# Designing a minibinder against putative 2'-deoxynucleoside 5'-phosphate N-hydrolase 1

Target, putative 2'-deoxynucleoside 5'-phosphate N-hydrolase 1: MDMDMDMDIDIYFAGSIRGGRDDAALYRELIALLESHGTVLTEHVGTDGVEANEAAANLTDTDIYQQDLAWLRQADVVVAEVTTPSLGVGYELGRAVALEKPVCCLYRPDSPHELSAMIRGNDSIRVLEYDSPDTIRPELEAFLEREG

Starting minibinder: QELRALGNGKPVSISYLRVESIDDDKVTLRGEYEGKVMEAVIPVDKLRKLPELYKALKSGDITVKAAALRKDVVYVMVKAGDEAYILRFRLREQ

Computed backbone of the complex, before any changes:
Amino acid sequence: MDMDMDMDIDIYFAGSIRGGRDDAALYRELIALLESHGTVLTEHVGTDGVEANEAAANLTDTDIYQQDLAWLRQADVVVAEVTTPSLGVGYELGRAVALEKPVCCLYRPDSPHELSAMIRGNDSIRVLEYDSPDTIRPELEAFLEREG
Amino acid sequence: QELRALGNGKPVSISYLRVESIDDDKVTLRGEYEGKVMEAVIPVDKLRKLPELYKALKSGDITVKAAALRKDVVYVMVKAGDEAYILRFRLREQ
Repeated sequence: MDMDMDMDIDIYFAGSIRGGRDDAALYRELIALLESHGTVLTEHVGTDGVEANEAAANLTDTDIYQQDLAWLRQADVVVAEVTTPSLGVGYELGRAVALEKPVCCLYRPDSPHELSAMIRGNDSIRVLEYDSPDTIRPELEAFLEREG
Repeated sequence: QELRALGNGKPVSISYLRVESIDDDKVTLRGEYEGKVMEAVIPVDKLRKLPELYKALKSGDITVKAAALRKDVVYVMVKAGDEAYILRFRLREQ
């Protein structure tokens, strides 16, 4: 398939790097689900933090910011796992809304972390609550079909 | 910080990168890395959502900032105006 000529959607996936190995495994499952519907620009979010840090050893904070913003600007939709709080994810969501991107946030209500009112109260953000990747698939696919 | 597409690839040097053609439905870019011709094809529908990039492609005013190879894709970060963009190139089949 010629991906450059493909009308597949480009998906920006965001998630906290602070959730450890459990979150990394979850993000890989979510990314695999998303990849059946489009191209995930940020497929590395599920990568173990050690490997990601080593790969980025020579990049400045400005380089990282510019790369992430380039992907975000180019994305057709934004999907974020927001259960584990992250300043970086929050910033990306704010920029995505300002860029008028369709935004879907995935939240696990059984977490000790409450979802911020800055996200839950934003009518421009679709919040989907779930307990596992299997249970979110229908709603997430519906979002991608509607907004992609 | 959250995501590092170029940081996860192997850095490569680009010999040149230029706009090869601009059609009603797509823009084709051509470049070379390690003597191999590579190509990126960007639909105009996507470029209309990225007006500064589209403008820079039409005028040929883009600057390569970095490039990395990951799997079979060469990711090239370019500057167009004040913003950065990442273009995806694949080897042109000969």

All structures and binding effects described here come from computation, not measurement.

## 1. Q1R/A5S/Y85E/I86D

The Q1R/A5S/Y85E/I86D change was predicted to hurt binding badly, leaving no reliable placement on the target. Binder Q1 and A5 had only grazed the surface. In the binder's sixth strand, however, Y85 had rested on target R73 and Q74, and I86 on target Q67, A70 and W71. Burying carboxylates there would cost desolvation energy, which is the likeliest explanation.

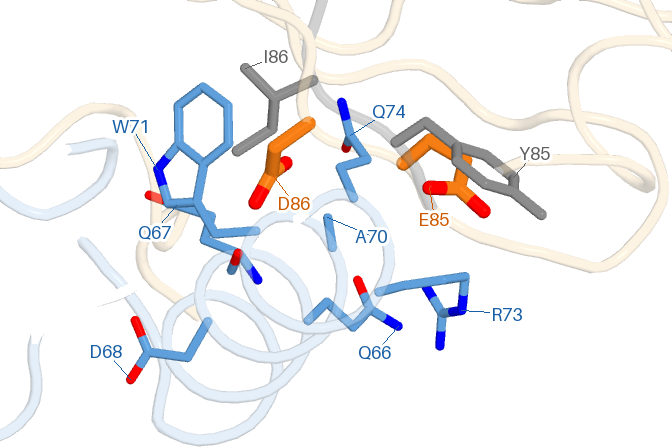
I86D and Y85E overlaid on the earlier pose near target Q67, A70, W71, R73 and Q74, with old side chains gray, new ones orange and target residues blue. Here and below, any dashes link polar atoms that lie close in one sampled model; the text follows the consensus of the predictions, so the two can differ.

## 2. L3N/R4T/L50Y/Y75V

Bearing L3N/R4T/L50Y/Y75V, the binder was expected to bind far less strongly, and its position became uncertain. Its loop residues L3 and R4 had made little contact, whereas L50 had lain against target R73 and Q74, and Y75 against target W71. A bulky tyrosine may have crowded the first site, or valine may have been too short for the second.

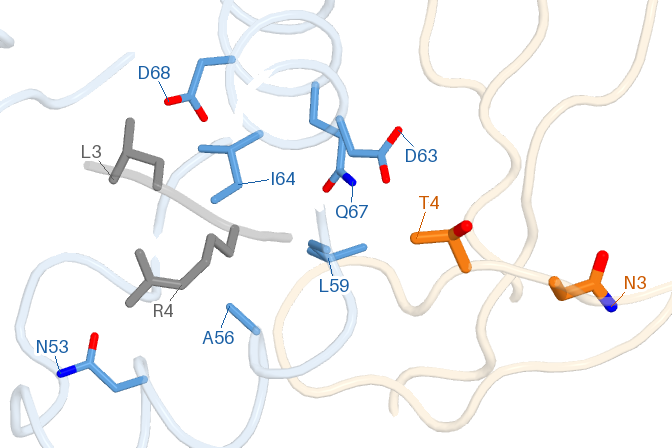
R4T and L3N overlaid on the earlier pose near target L59, I64, Q67 and D68.

## 3. Q1N/E2P/L3V/E39R

Here's what Q1N/E2P/L3V/E39R did: it raised predicted affinity. The binder shifted, its first two residues lost their faint contacts, V3 brushed target Q67, and P43 met target M7. R39, in the third strand, had no stable partner, so the contacts explain little. Removing two glutamates may have eased repulsion from this acidic target. This candidate became the working design.

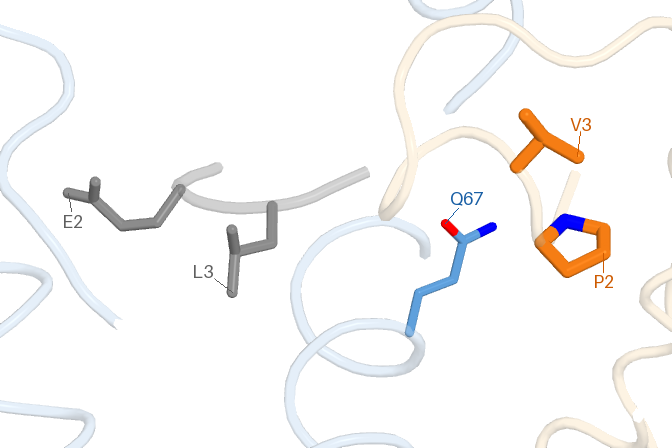
E2P and L3V near target Q67, with the old binder overlaid on the new pose.

## 4. R4Y/R70F/Y85N

For R4Y/R70F/Y85N, the predicted consequence was much worse binding, with no trustworthy arrangement of the complex. In the working design, R4 had lain along target I64 and Q67, and R70, in the fourth strand, had formed a salt bridge with target E43. Phenylalanine cannot make that bridge, and asparagine offers little of the surface that Y85 had presented to target R73 and Q74. Any of these could have mattered.

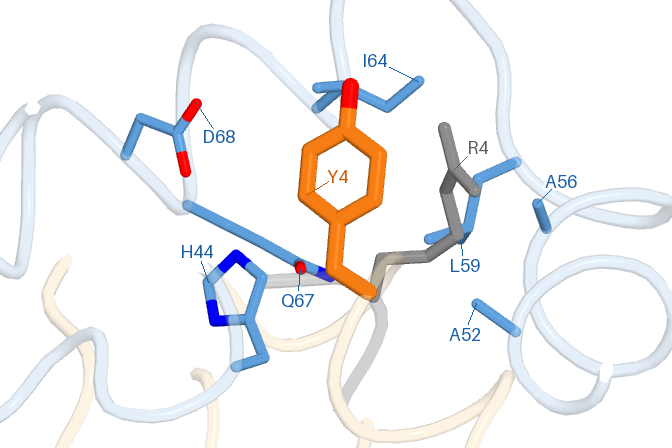
R4Y overlaid on the earlier pose near target L59, I64, Q67 and D68.

## 5. R4D/A5L/R39K/R88T

Modelling R4D/A5L/R39K/R88T gave severely impaired binding. The binder moved, bringing its D4 and L5 against target L59. Its R88 had paired with target D10 and lain on target W71, while T88 only hydrogen-bonded to target Q74. Binder R90 picked up D10, but K46 and K49 lost their salt bridges to target D76. The new contacts apparently did not make up for the disrupted charge pairs.

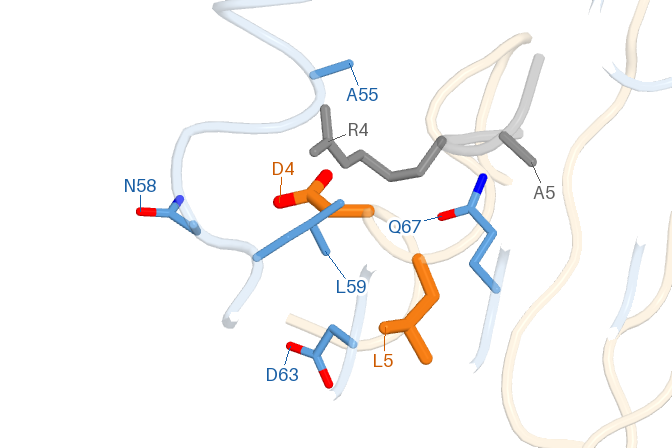
R4D and A5L near target L59, D63 and Q67, with the old binder overlaid on the new pose.

## 6. R39Q/E83D/Y85L

The R39Q/E83D/Y85L change was predicted to hurt binding heavily, and no dependable complex emerged. Binder R39 had lacked a partner, but E83 and Y85 had both lain against target R73, with E83 adding a salt bridge. Aspartate has less reach and leucine has no flat ring, so the hold on that arginine may have weakened from both sides.

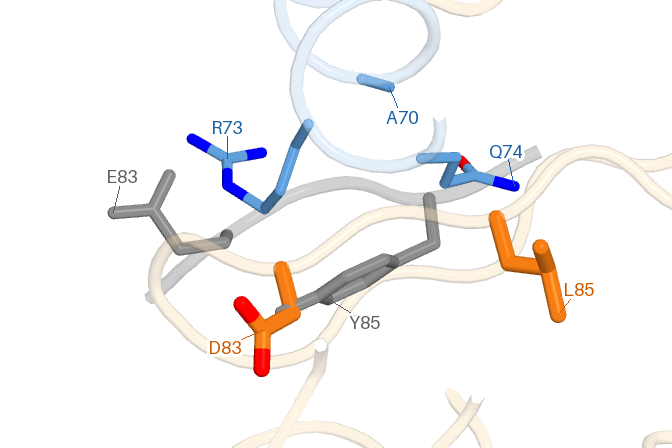
Y85L and E83D overlaid on the earlier pose near target A70, R73 and Q74.

## 7. Y85W

With Y85W alone, the binder was computed to bind much less strongly. The tryptophan kept contact with target Q74 but not R73. As the binder shifted, its L50 and E83 also stopped resting on R73, and Y75 left target W71. New contacts from binder Y33 and M38 to the target's N-terminal methionines did not compensate. In this background, the larger ring seemed to unseat the binder from the target helix.

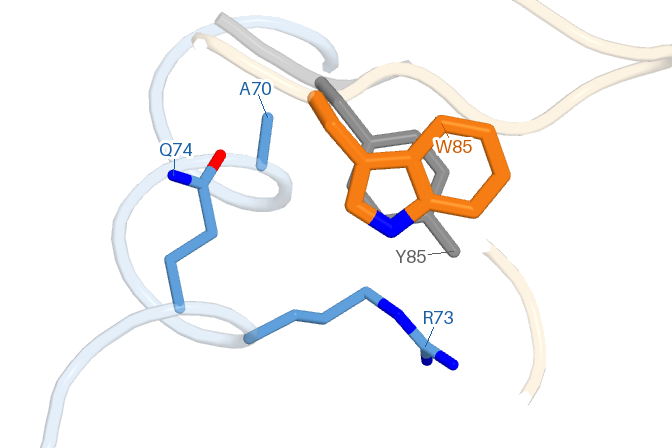
Y85W beside target A70, R73 and Q74.

## 8. A84I

As for A84I, it raised predicted affinity. This sixth-strand position kept its backbone hydrogen bond to target R73, and the larger side chain now reached target A70. The pose adjusted, and binder P2 met target I17. Isoleucine favors strands and adds nonpolar surface, and either property could explain the gain. A84I joined the working design.

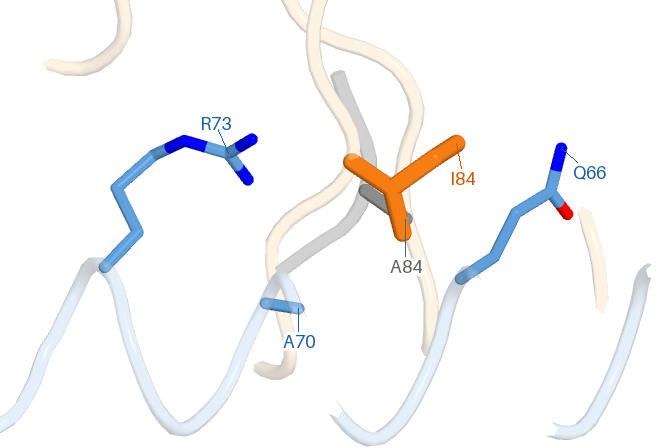
A84I beside target Q66, A70 and R73.

## 9. R39K/A40G/K46R/M77F

Next came R39K/A40G/K46R/M77F, and predicted binding worsened sharply. Binder K39 paired its backbone with target M3 and M5, but there were losses elsewhere. In the binder's first helix, K46 had bridged to target D10 and D76, whereas R46 went to target M7, and K49 lost D76 too. Binder M77 had rested on target Q67, while F77 only skimmed target W71. Strand pairing apparently could not offset all this, and glycine may also have loosened the strand.

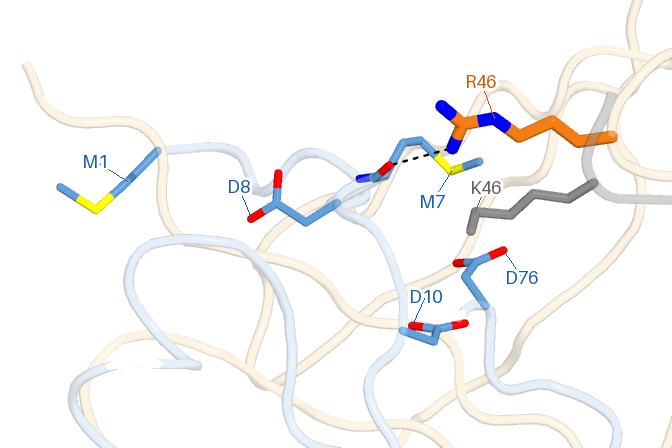
K46R near target M7, D8, D10 and D76.

## 10. K49R/A66K/Y85W

The computed result for K49R/A66K/Y85W was essentially unaltered binding. Binder R49 kept the salt bridge to target D76 and added a hydrogen bond to the target's D8 backbone. Binder K66 found target D63, and W85 this time covered both target R73 and Q74. Against that, binder K46 lost target D76 and R88 lost target D10. The accompanying substitutions evidently offset the cost of tryptophan, but the candidate was not kept.

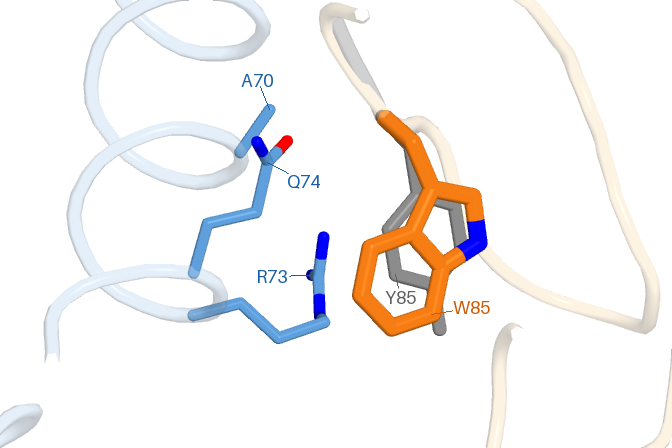
Y85W near target A70, R73 and Q74.

## 11. V41T/K49R/Y85W

The V41T/K49R/Y85W change was predicted to help binding. Binder R49 and W85 made the same contacts as in the previous candidate. In the third strand, V41 had simply touched target M5, whereas T41 paired its backbone with target M3 and M5 and hydrogen-bonded to target D4. Binder V37 also paired with target M1, although K46 lost target D76 and L50 lost target R73.

Threonine suits a strand while offering a hydroxyl to a nearby aspartate. That makes V41T a plausible source of the gain, but this candidate also differed from the previous one in lacking A66K. All three substitutions entered the working design.

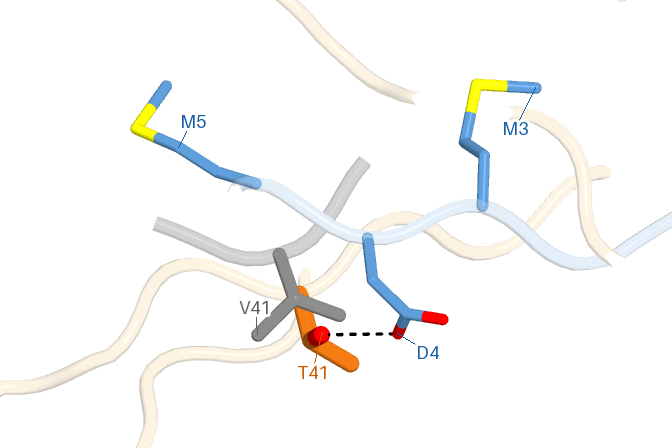
V41T beside target M3, D4 and M5.

## 12. P2E/G31V/R49K

Carrying P2E/G31V/R49K, the binder was expected to bind less strongly. Its K49 retained the salt bridge to target D76 but lost arginine's hydrogen bond to the target's D8 backbone. Binder E2 and V31 had no lasting contacts, and V37 and R39 came unpaired from target M1. Lysine's more limited hydrogen bonding may have contributed, as may the added negative charge.

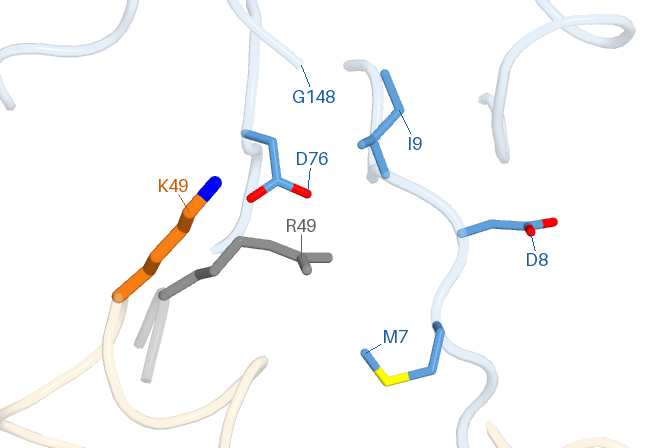
R49K near target M7, D8, I9 and D76.

## 13. M38Y/L50R/I84M/R90F

Here's what M38Y/L50R/I84M/R90F did: it cut predicted affinity steeply and left the binding mode unresolved. Binder M38 had touched target M3, and L50 target Q74, while I84 and R90 had made backbone hydrogen bonds to target R73 and D4, respectively. Arginine at 50 might be repelled by R73, and R90F removed a positive charge beside an aspartate. Neither effect was isolated.

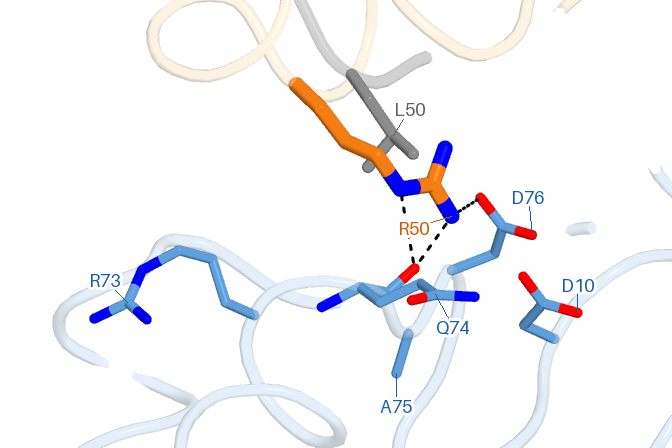
L50R near target D10, R73, Q74 and D76.

## 14. R4T/M38F/R39E

In the case of R4T/M38F/R39E, predicted binding worsened. Binder R4 had lain on target L59 and formed a salt bridge with target D68, but T4 merely brushed target Q67. Binder F38 reached both target M1 and M3. E39 preserved the backbone pairing but put its charge near target D2, and binder T41 lost its bond to target D4. Poorer charge matching probably outweighed the extra packing.

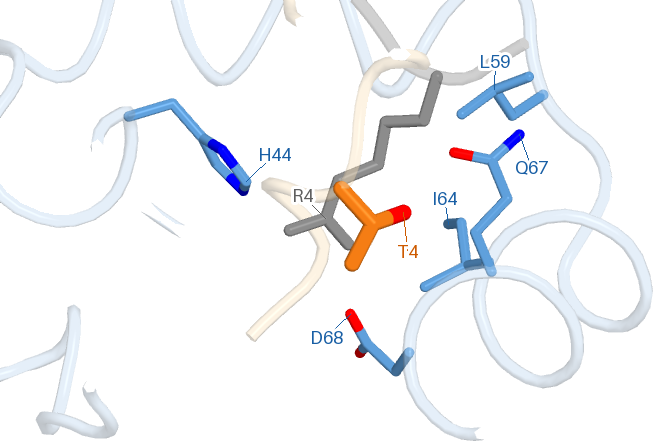
R4T near target L59, Q67 and D68, with the old binder overlaid on the new pose.

## 15. K46F/R70H/L87V/R90Q

Modelling K46F/R70H/L87V/R90Q indicated greatly impaired binding and no credible docking. Binder K46 had lain against target M5 and M7, hydrogen-bonded to the target's D6 and D8 backbone, and bridged to D6 and D10. Phenylalanine could replace only the nonpolar part. The other substitutions endangered binder R70's bridge to target E43, shortened the side chain touching target M5, and removed another positive charge, so the cause may have been shared.

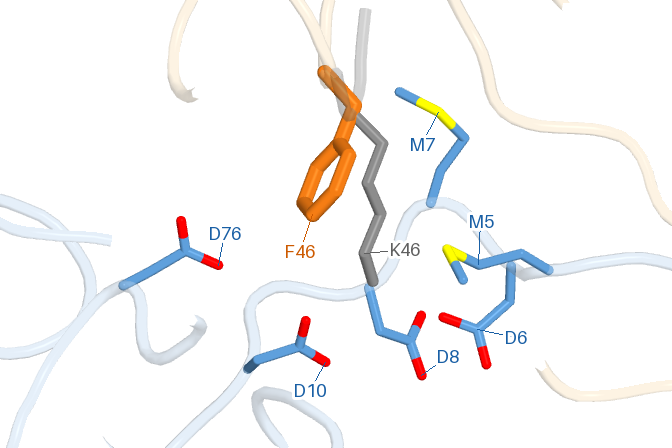
K46F overlaid on the earlier pose near target M5, D6, M7, D8 and D10.

## 16. R49L/Y75R/I86L

The R49L/Y75R/I86L change was predicted to hurt binding substantially. Binder L49 lost both target D8 and D76. R75 traded the ring contact with target W71 for a salt bridge to target E43, and L86 kept W71 but lost target Q67 and A70. The strand pairing also slipped by two residues, with binder V37 now opposite target M3. These anchors may together have held the register in place.

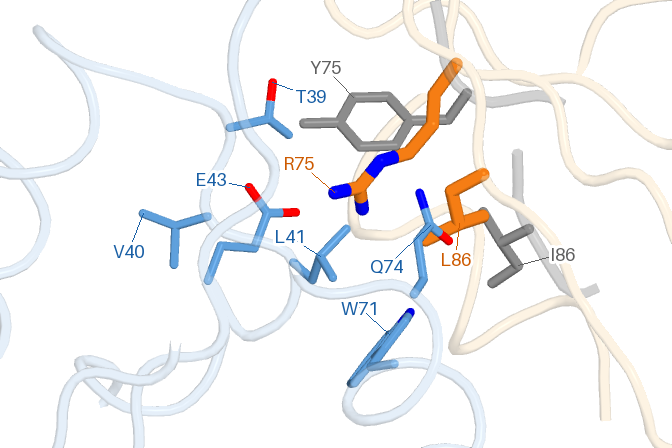
I86L and Y75R near target E43, W71 and Q74, with the old binder overlaid on the new pose.

## 17. S59E

Bearing S59E, the binder was expected to bind with about the same strength. This position in its second helix had no stable target contact as either residue, which probably explains the tolerance. Binder Y75 lost contact with target W71 at no evident cost. The substitution was not kept.

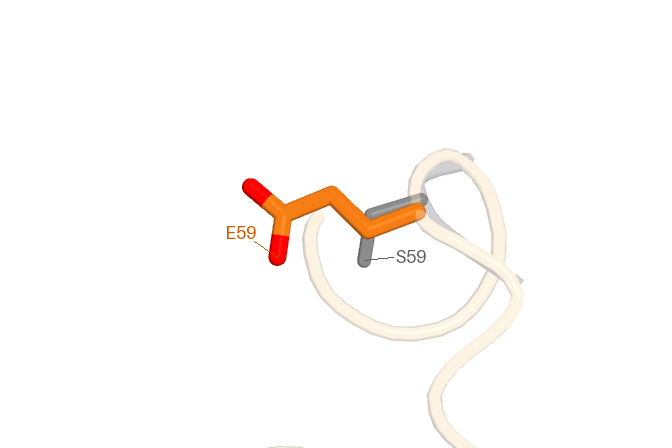
S59E, with no target residue close enough to draw.

## 18. R39V/D45T/L50V/L87N

As for R39V/D45T/L50V/L87N, it lowered predicted affinity drastically, and the binder had no well-defined placement. Its R39 had paired with the backbone of target M1 and M3, while D45, L50 and L87 had touched target M7, Q74 and M5, respectively. Valine could in principle keep the pairing, but lacks the charge. Polar asparagine against a methionine, along with shorter reach at 50, offers another plausible explanation.

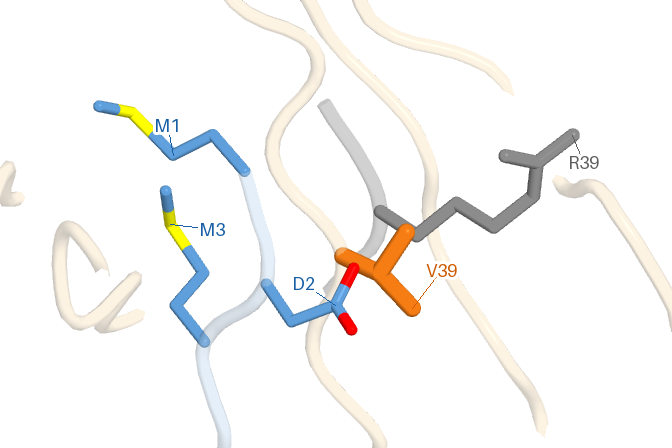
R39V overlaid on the earlier pose near target M1, D2 and M3.

## What this target wants from a binder

The best design was candidate 11, carrying Q1N/E2P/L3V/E39R/V41T/K49R/A84I/Y85W. It was predicted to bind far better than the start, with a confidently modelled interface.

Final sequence: NPVRALGNGKPVSISYLRVESIDDDKVTLRGEYEGKVMRATIPVDKLRRLPELYKALKSGDITVKAAALRKDVVYVMVKAGDEIWILRFRLREQ

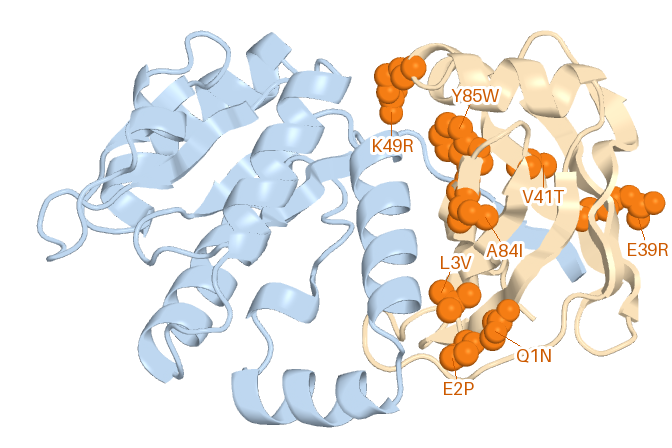
The final complex, with the target pale blue, the binder pale orange and side chains that differ from the start shown as orange spheres.

The predictions favor backbone pairing with the target's N-terminal stretch of alternating methionines and aspartates, through binder V37, R39 and T41, and through R90 and R92. The methionines suit nonpolar or aromatic neighbors such as binder Y33, M38, I42, P43, L87, F89 and L91.

The acidic surface favors long, positive side chains. Binder K46 paired with target D6 and D10, R49 with D76, R4 with D68, R70 with E43, R88 with D6, and R92 with D2 and D4. The notable reverse pair was binder E83 with target R73.

On the target helix spanning Q67 to Q74, the predictions favor isoleucine at binder 84 and 86, leucine at 50 and a ring at 85. Tryptophan at 85 was tolerated only with other substitutions, which included K49R each time.

The things to avoid are acids or small polar residues at binder 85 and 86, negative charge beside the target's aspartates, and loss of the positive charges at 46 and 49. Most of this evidence came from combined substitutions, so it supports these patterns more firmly than any single residue choice.